# Substitutions in a minibinder designed against ComK

The target was the ComK protein from Proteinivoraceae.

Target sequence: MENIEMENLINHLAAIRPIYIEGKGKGCEIYLNDGSIIIDKREASTIVKDLAGYLAVDLGSLKKFCSHRLTAKNSLPLPLTPKLMLVPLRLRKPKVIKDSATGYVNFFSIVNIQQKGRCSHLHLTGDSNIICFQTLKTIQVHLVYSRLIYREWQSVYVNPYVKEVGKELYKTAKLDLIRNIMGEE

Starting binder sequence: SEWEEVFERLKKRYQEGSKDVENFLILMYIKFEFVVFFLNITDEEAEEALAKMAILADKIIENGDITEEEFKEFLKNLSELGEIIDKYIEEEE

All structures and effects on binding described here were predicted by computation, and none was measured.

1. The first variant carried I61L in binder helix 3, where isoleucine had rested against target Q140. The predicted effect was neutral, and the starting design remained the parent sequence. Leucine kept that contact, reached target V144 and formed a backbone hydrogen bond with K137, suggesting that either isomer fitted here.

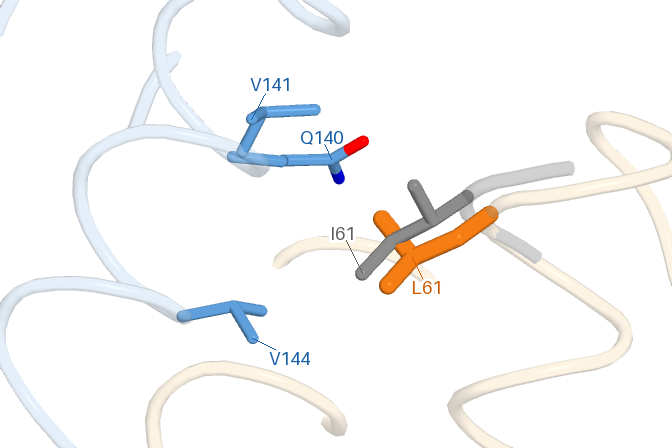
Binder substitution I61L near Q140, V141 and V144, with the old side chain in gray, the new one in orange and target residues in blue. The close-ups each come from a single predicted structure, whose polar contacts are dashed; the text follows the consensus of the predictions, so the two can differ.

2. D20M/F24Y/F32L altered helix 2, where D20 had hydrogen-bonded to target Q114, F24 had contacted N112 and L177, and F32 had lain against Y170. The variant ranked level with the parent sequence and was not kept. Methionine touched Q114 without the hydrogen bond, tyrosine gained one to target N180, and leucine still met Y170. Gains and losses may have cancelled.

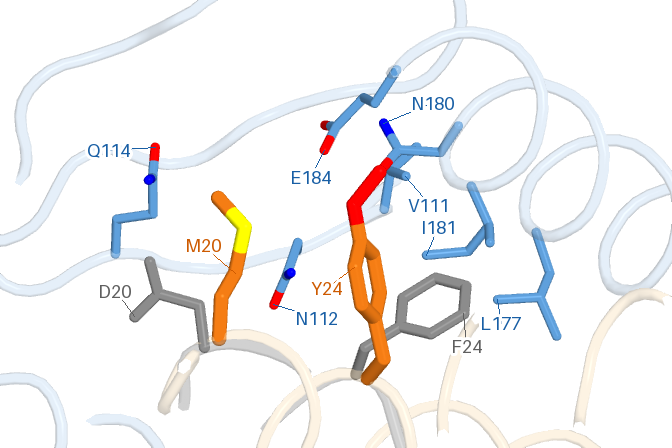
F24Y and D20M with target N112, Q114, L177 and N180.

3. In S18R/I30R/F37H, loop residue S18 had no lasting target contact, while in helix 2 I30 had touched target F107 and R147, and F37 had touched Q154 and S155. The ranking hardly moved, so the parent sequence stood. Binder R30 hydrogen-bonded to target Q140, perhaps offsetting the like charge of nearby R147. Binder H37 only grazed Q154, and R18 stayed clear of the target.

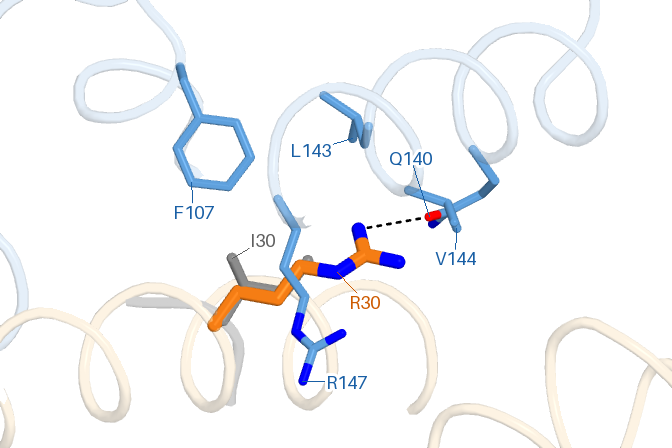
I30R with target F107, Q140 and R147.

4. R9L/L27T/D86Y spanned helices 1, 2 and 4. R9 had contacted target I181 and M182, L27 had contacted I110 and N112, and D86 had made a hydrogen bond to Y170 and a salt bridge to K174. The predicted effect was negative, and the variant was dropped. Its placement on the target was uncertain, but the loss of leucine's nonpolar bulk or of aspartate's charge could have contributed.

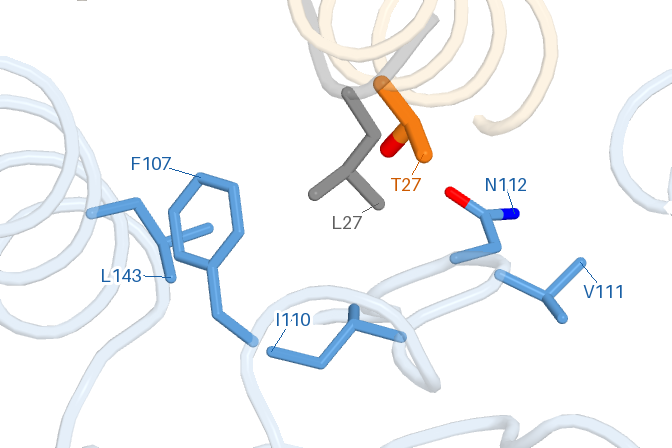
L27T with target I110, V111 and N112.

5. I85L replaced a helix 4 isoleucine that lay against target Y170. This variant ranked higher and became the parent sequence. Leucine touched the same tyrosine, while binder R13, K31 and E92 gained packing with target I181, F108 and K167, respectively. Moving the side-chain branch away from the backbone may have suited the helix, although the local contacts did not explain the gain.

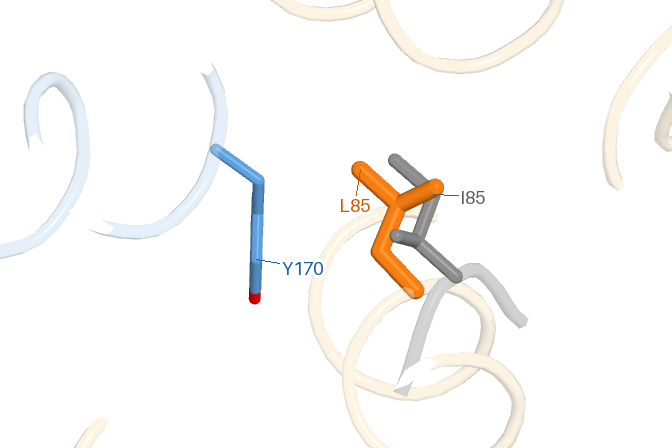
I85L beside target Y170.

6. Next came V6A/F37L/F38Q. V6 in helix 1 had touched target L177; in helix 2, F37 had touched Q154, and F38 had lain among P82, Y150, Q154, V158, V165, G166 and L169. The predicted effect was positive, and all three substitutions were carried forward. Alanine now met target I181 and leucine met R151. Glutamine hydrogen-bonded to the target's Y150 and P82 backbone while contacting V162 and G166. It may have satisfied polar groups that a phenyl ring could not, though its contribution was not isolated.

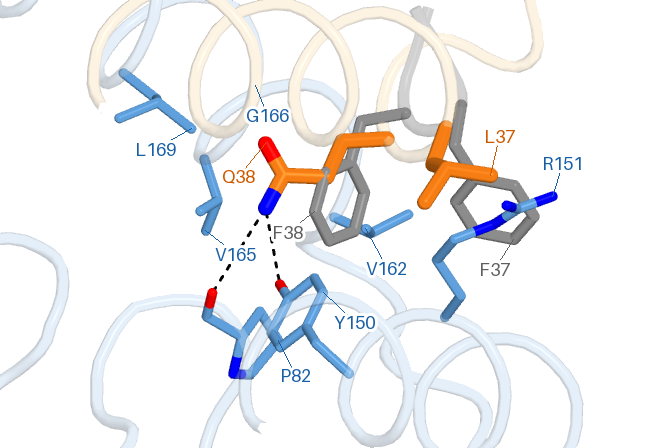
F38Q and F37L with target P82, Y150, R151, V162 and G166.

7. E2K/L27A/F32K changed E2 in helix 1, which had brushed target K174 and I178, and two helix 2 residues: L27, against F107, I110, N112 and L143, and F32, against Y170 and A173. The variant ranked far lower and was discarded. No reliable binding arrangement emerged. Alanine may have left a gap in a largely nonpolar patch, consistent with the L27T variant, while either new lysine could have been poorly placed near target K174.

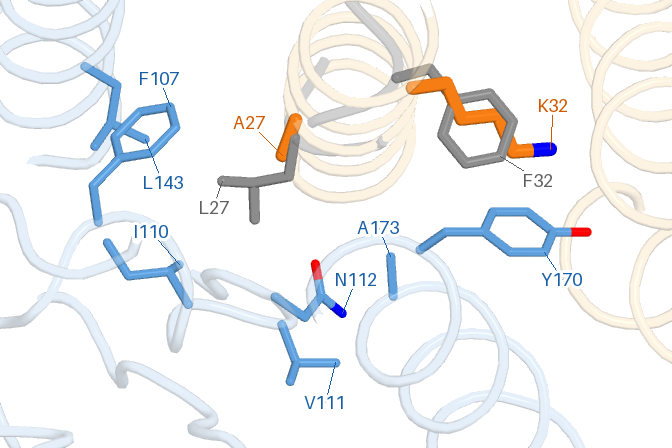
L27A and F32K with target F107, I110, L143, Y170 and A173.

8. F34I/V35A/I89V shrank three side chains. In helix 2, F34 had contacted target M85, F107, F108, R147 and Y150, and V35 had contacted L169 and Y170; I89 in helix 4 had touched K167 and Y170. The predicted effect was negative, leaving the parent sequence in place. Binder I34 lost target M85 and R147 but reached L169, A35 kept its partners, and V89 added K171. Thinner packing by the neighbouring residues 34 and 35 was a possible cause.

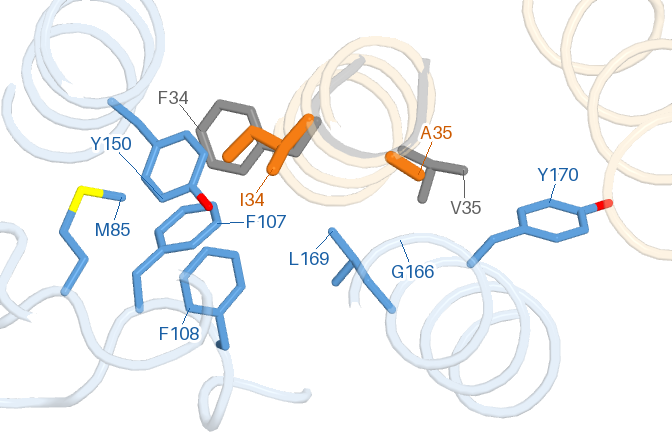
F34I and V35A with target M85, F107, F108, Y150, L169 and Y170.

9. In K31M/L39F/E62A, K31 of helix 2 had hydrogen-bonded to the backbone of target I110 and lain against F107, L169 and A173. L39, on the same helix, had met K163 and G166, and E62 in helix 3 had skimmed K137. A strongly negative predicted effect ruled the variant out. The complex could not be modelled with confidence. Methionine lacks the amino group that made lysine's hydrogen bond, and phenylalanine may have been too bulky at 39.

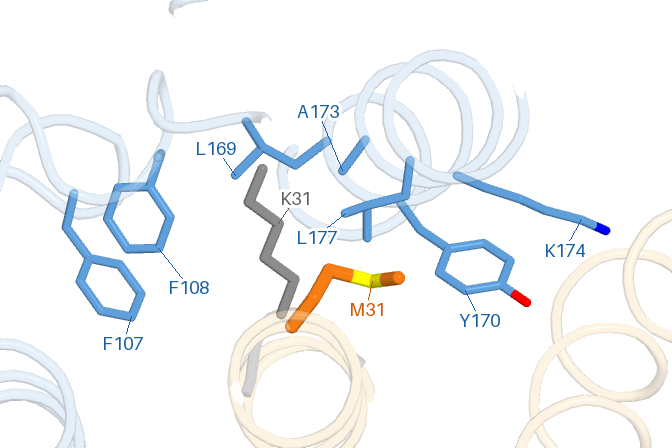
K31M with target F107, F108, L169 and A173.

10. E33D/G82A/E93D involved E33 in helix 2, salt-bridged to target R147 and R151; G82 in helix 4, whose backbone hydrogen-bonded to Y170; and terminal E93, which had no stable partner. Ranking higher, this variant became the parent sequence. Binder D33 kept both salt bridges and added packing with R151, A82 kept the hydrogen bond, and D93 paired with target K171. The new charge pair and alanine's preference for helices were both plausible contributors.

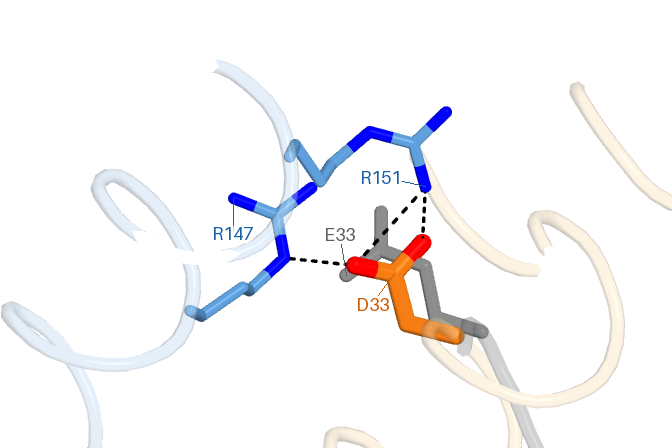
E33D with target R147 and R151.

11. N23V/K31F/N40Y replaced N23 of helix 2, next to target L136; K31, which had touched F107 and L177 and hydrogen-bonded to the F108 and I110 backbone; and loop residue N40, next to Y161. The variant ranked far below the parent sequence and was set aside. Valine added target I113, and tyrosine moved to V162 and K163. Binder F31 lay against L169, Y170, A173 and L177 without the backbone hydrogen bonds. Together with the K31M variant, this suggested that nonpolar contact could not replace those bonds.

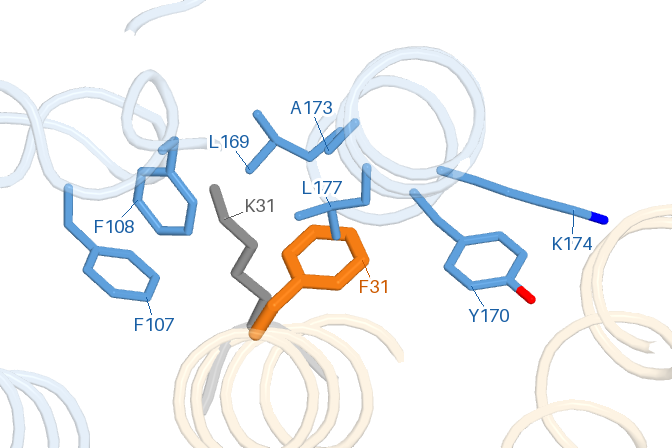
K31F with target F107, F108, L169, Y170, A173 and L177.

12. Before L37M/L39F/I61V, the helix 2 leucines had contacted target Y150, R151, Q154 and Y161 (L37) and K163 and G166 (L39), while I61 in helix 3 had met Q140 and V144. The predicted effect was strongly negative, and none of the substitutions was kept. Methionine lost Y161, valine made only glancing contacts, and phenylalanine added K167. Both L39F variants had now ranked far lower, possibly because a rigid ring fitted poorly against the target helix at G166.

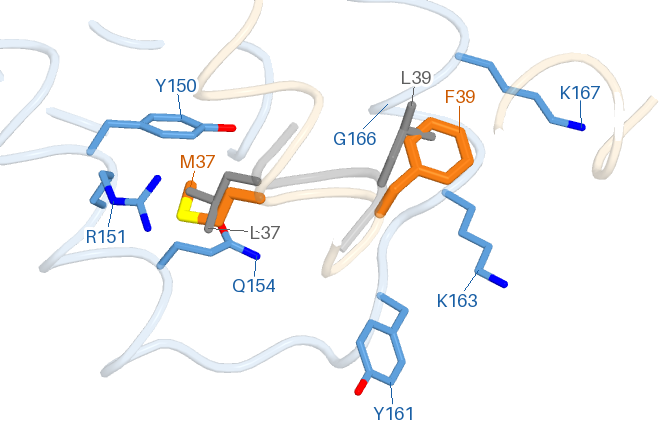
L37M and L39F with target Y150, R151, Q154, Y161, K163, G166 and K167.

13. I30L/I89V/E92M changed I30 in helix 2, against target F107, L143 and R147, and two helix 4 residues: I89, against K167 and Y170, and E92, which had salt-bridged to K163 and contacted K167. The predicted effect was positive, giving a new parent sequence. Leucine kept the same partners, valine added target K171, and methionine lay along K163 and K167. Packing on the nonpolar stems of these lysines may have compensated for the salt bridge. The result also made I89V a less likely cause of the decline in variant 8.

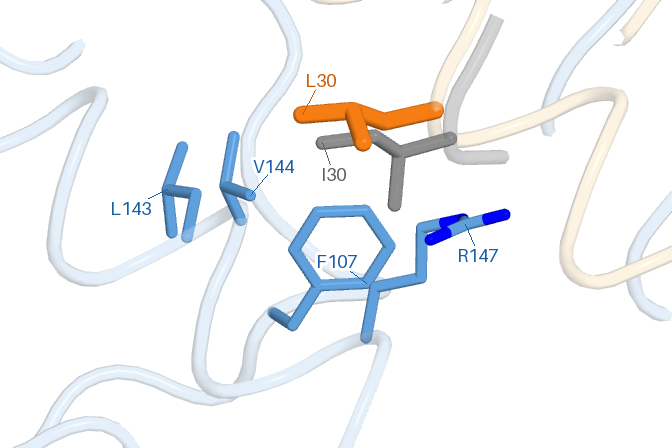
I30L with target F107, L143 and R147.

14. In R13K/M28L/D33Y, R13 of helix 1 had hydrogen-bonded to the target I181 backbone and salt-bridged to E184. In helix 2, M28 had touched L177 and I181, and D33 had paired with R147 and R151. The variant ranked lower, so the parent sequence was retained. Lysine kept the salt bridge but lost I181, leucine made only marginal contact, and tyrosine rested on R147 with no charge to pair. Any of these losses could have mattered.

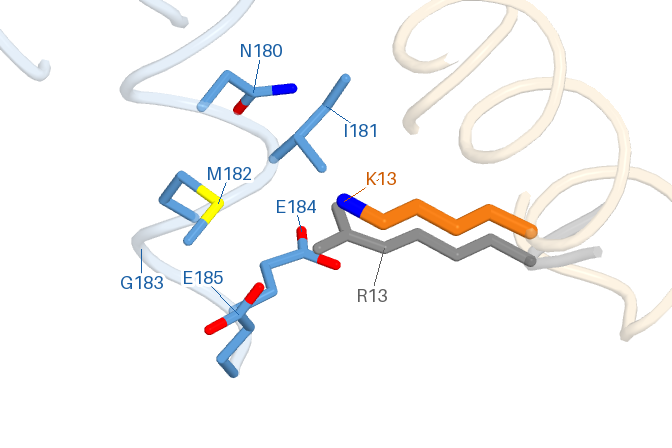
R13K with target I181 and E184.

15. L10M/F24Y/V89D altered helices 1, 2 and 4. L10 had touched target I181, F24 had touched N112, L177, N180 and I181, and V89 had touched K167, Y170 and K171. With a negative predicted effect, the variant was not adopted. Methionine kept I181 and tyrosine added hydrogen bonds to N112 and N180, but aspartate retained only Y170 and paired with neither lysine. Since F24Y had been tolerated in variant 2, lost nonpolar packing at 89 seemed a likelier cause.

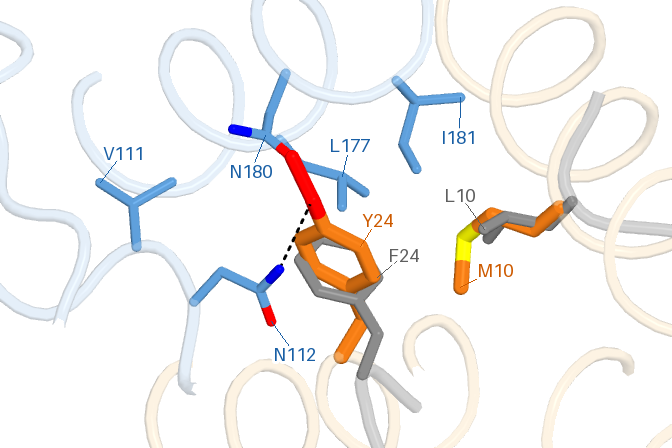
F24Y and L10M with target N112, L177, N180 and I181.

16. R9E/N23A/F34I replaced R9 in helix 1, which had contacted target I181 and M182 and salt-bridged to E185. In helix 2, N23 had touched L136 and hydrogen-bonded to Q140, and F34 had lain among M85, F107, F108, R147 and Y150. The predicted effect was neutral, and the parent sequence stayed. The salt bridge and hydrogen bond disappeared, yet each new residue kept its packing partners, apart from target M85. Those polar contacts thus appeared dispensable, and isoleucine's tolerance here pointed towards V35A in variant 8.

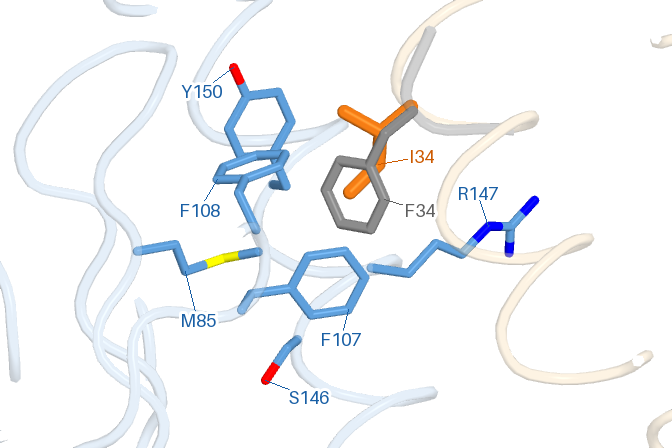
F34I with target M85, F107, F108, R147 and Y150.

17. R9H/R13Y/D93Q removed three charges. In helix 1, R9 had contacted target I181, M182 and E185, and R13 had contacted I181 and E184, while terminal D93 had salt-bridged to K167 and K171. The variant ranked far lower and was dropped. Histidine touched only M182, tyrosine kept the I181 backbone hydrogen bond but lost E184, and glutamine scarcely reached K167. As R9E had been tolerated, the salt bridges lost at 13 and 93 were the more probable explanation.

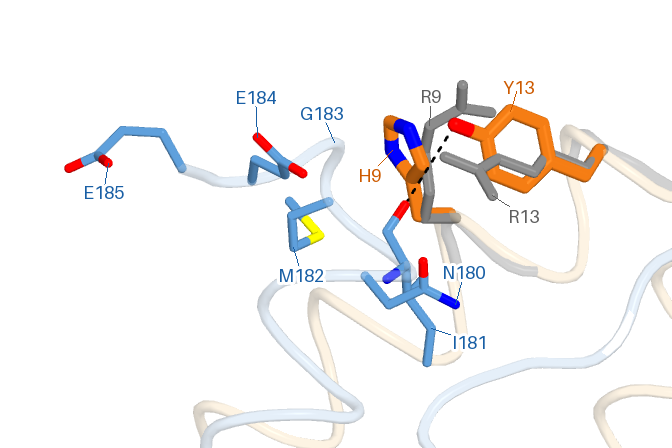
R13Y and R9H with target I181, M182, E184 and E185.

The best design was variant 13, which carried V6A/I30L/E33D/F37L/F38Q/G82A/I85L/I89V/E92M/E93D. It ranked far higher than the starting design, and its interface was predicted with confidence.

Final binder sequence: SEWEEAFERLKKRYQEGSKDVENFLILMYLKFDFVVLQLNITDEEAEEALAKMAILADKIIENGDITEEEFKEFLKNLSELAEILDKYVEEMD

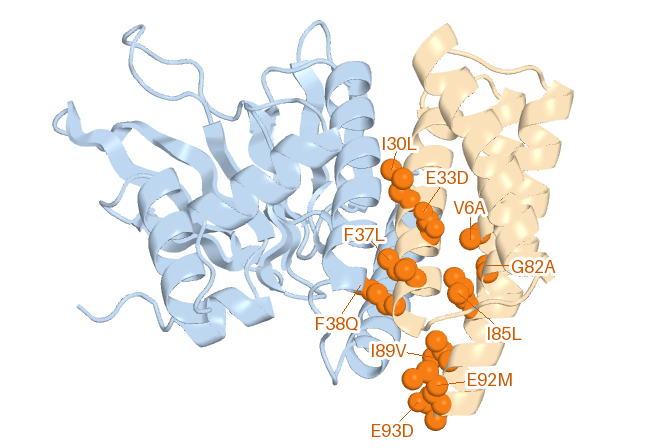
The whole final complex, with the target in pale blue, the binder in pale orange and side chains differing from the start as orange spheres.

Although most substitutions were tested only in combination, the predictions favored a binder whose helix 2 set nonpolar residues around target F107, F108 and I110: leucine at 27 and 30, and phenylalanine or isoleucine at 34. Among these, they favored lysine at 31 to bond with the target backbone, an acid at 33 for target R147 and R151, and glutamine at 38 for target Y150 and P82, flanked by leucines. Around target Y170, the preferred binder residues were V35, L85, D86 and V89, with M92 and D93 meeting the nearby lysines. In helix 1, arginine at 13 suited target I181 and E184.

The predictions argued against smaller side chains at binder positions 27 and 35, nonpolar replacements at 31, phenylalanine at 39, aspartate at 89 and removal of the charges at 13, 33, 86 or 93. Added hydrogen bonds from tyrosine at 24 brought no evident predicted benefit.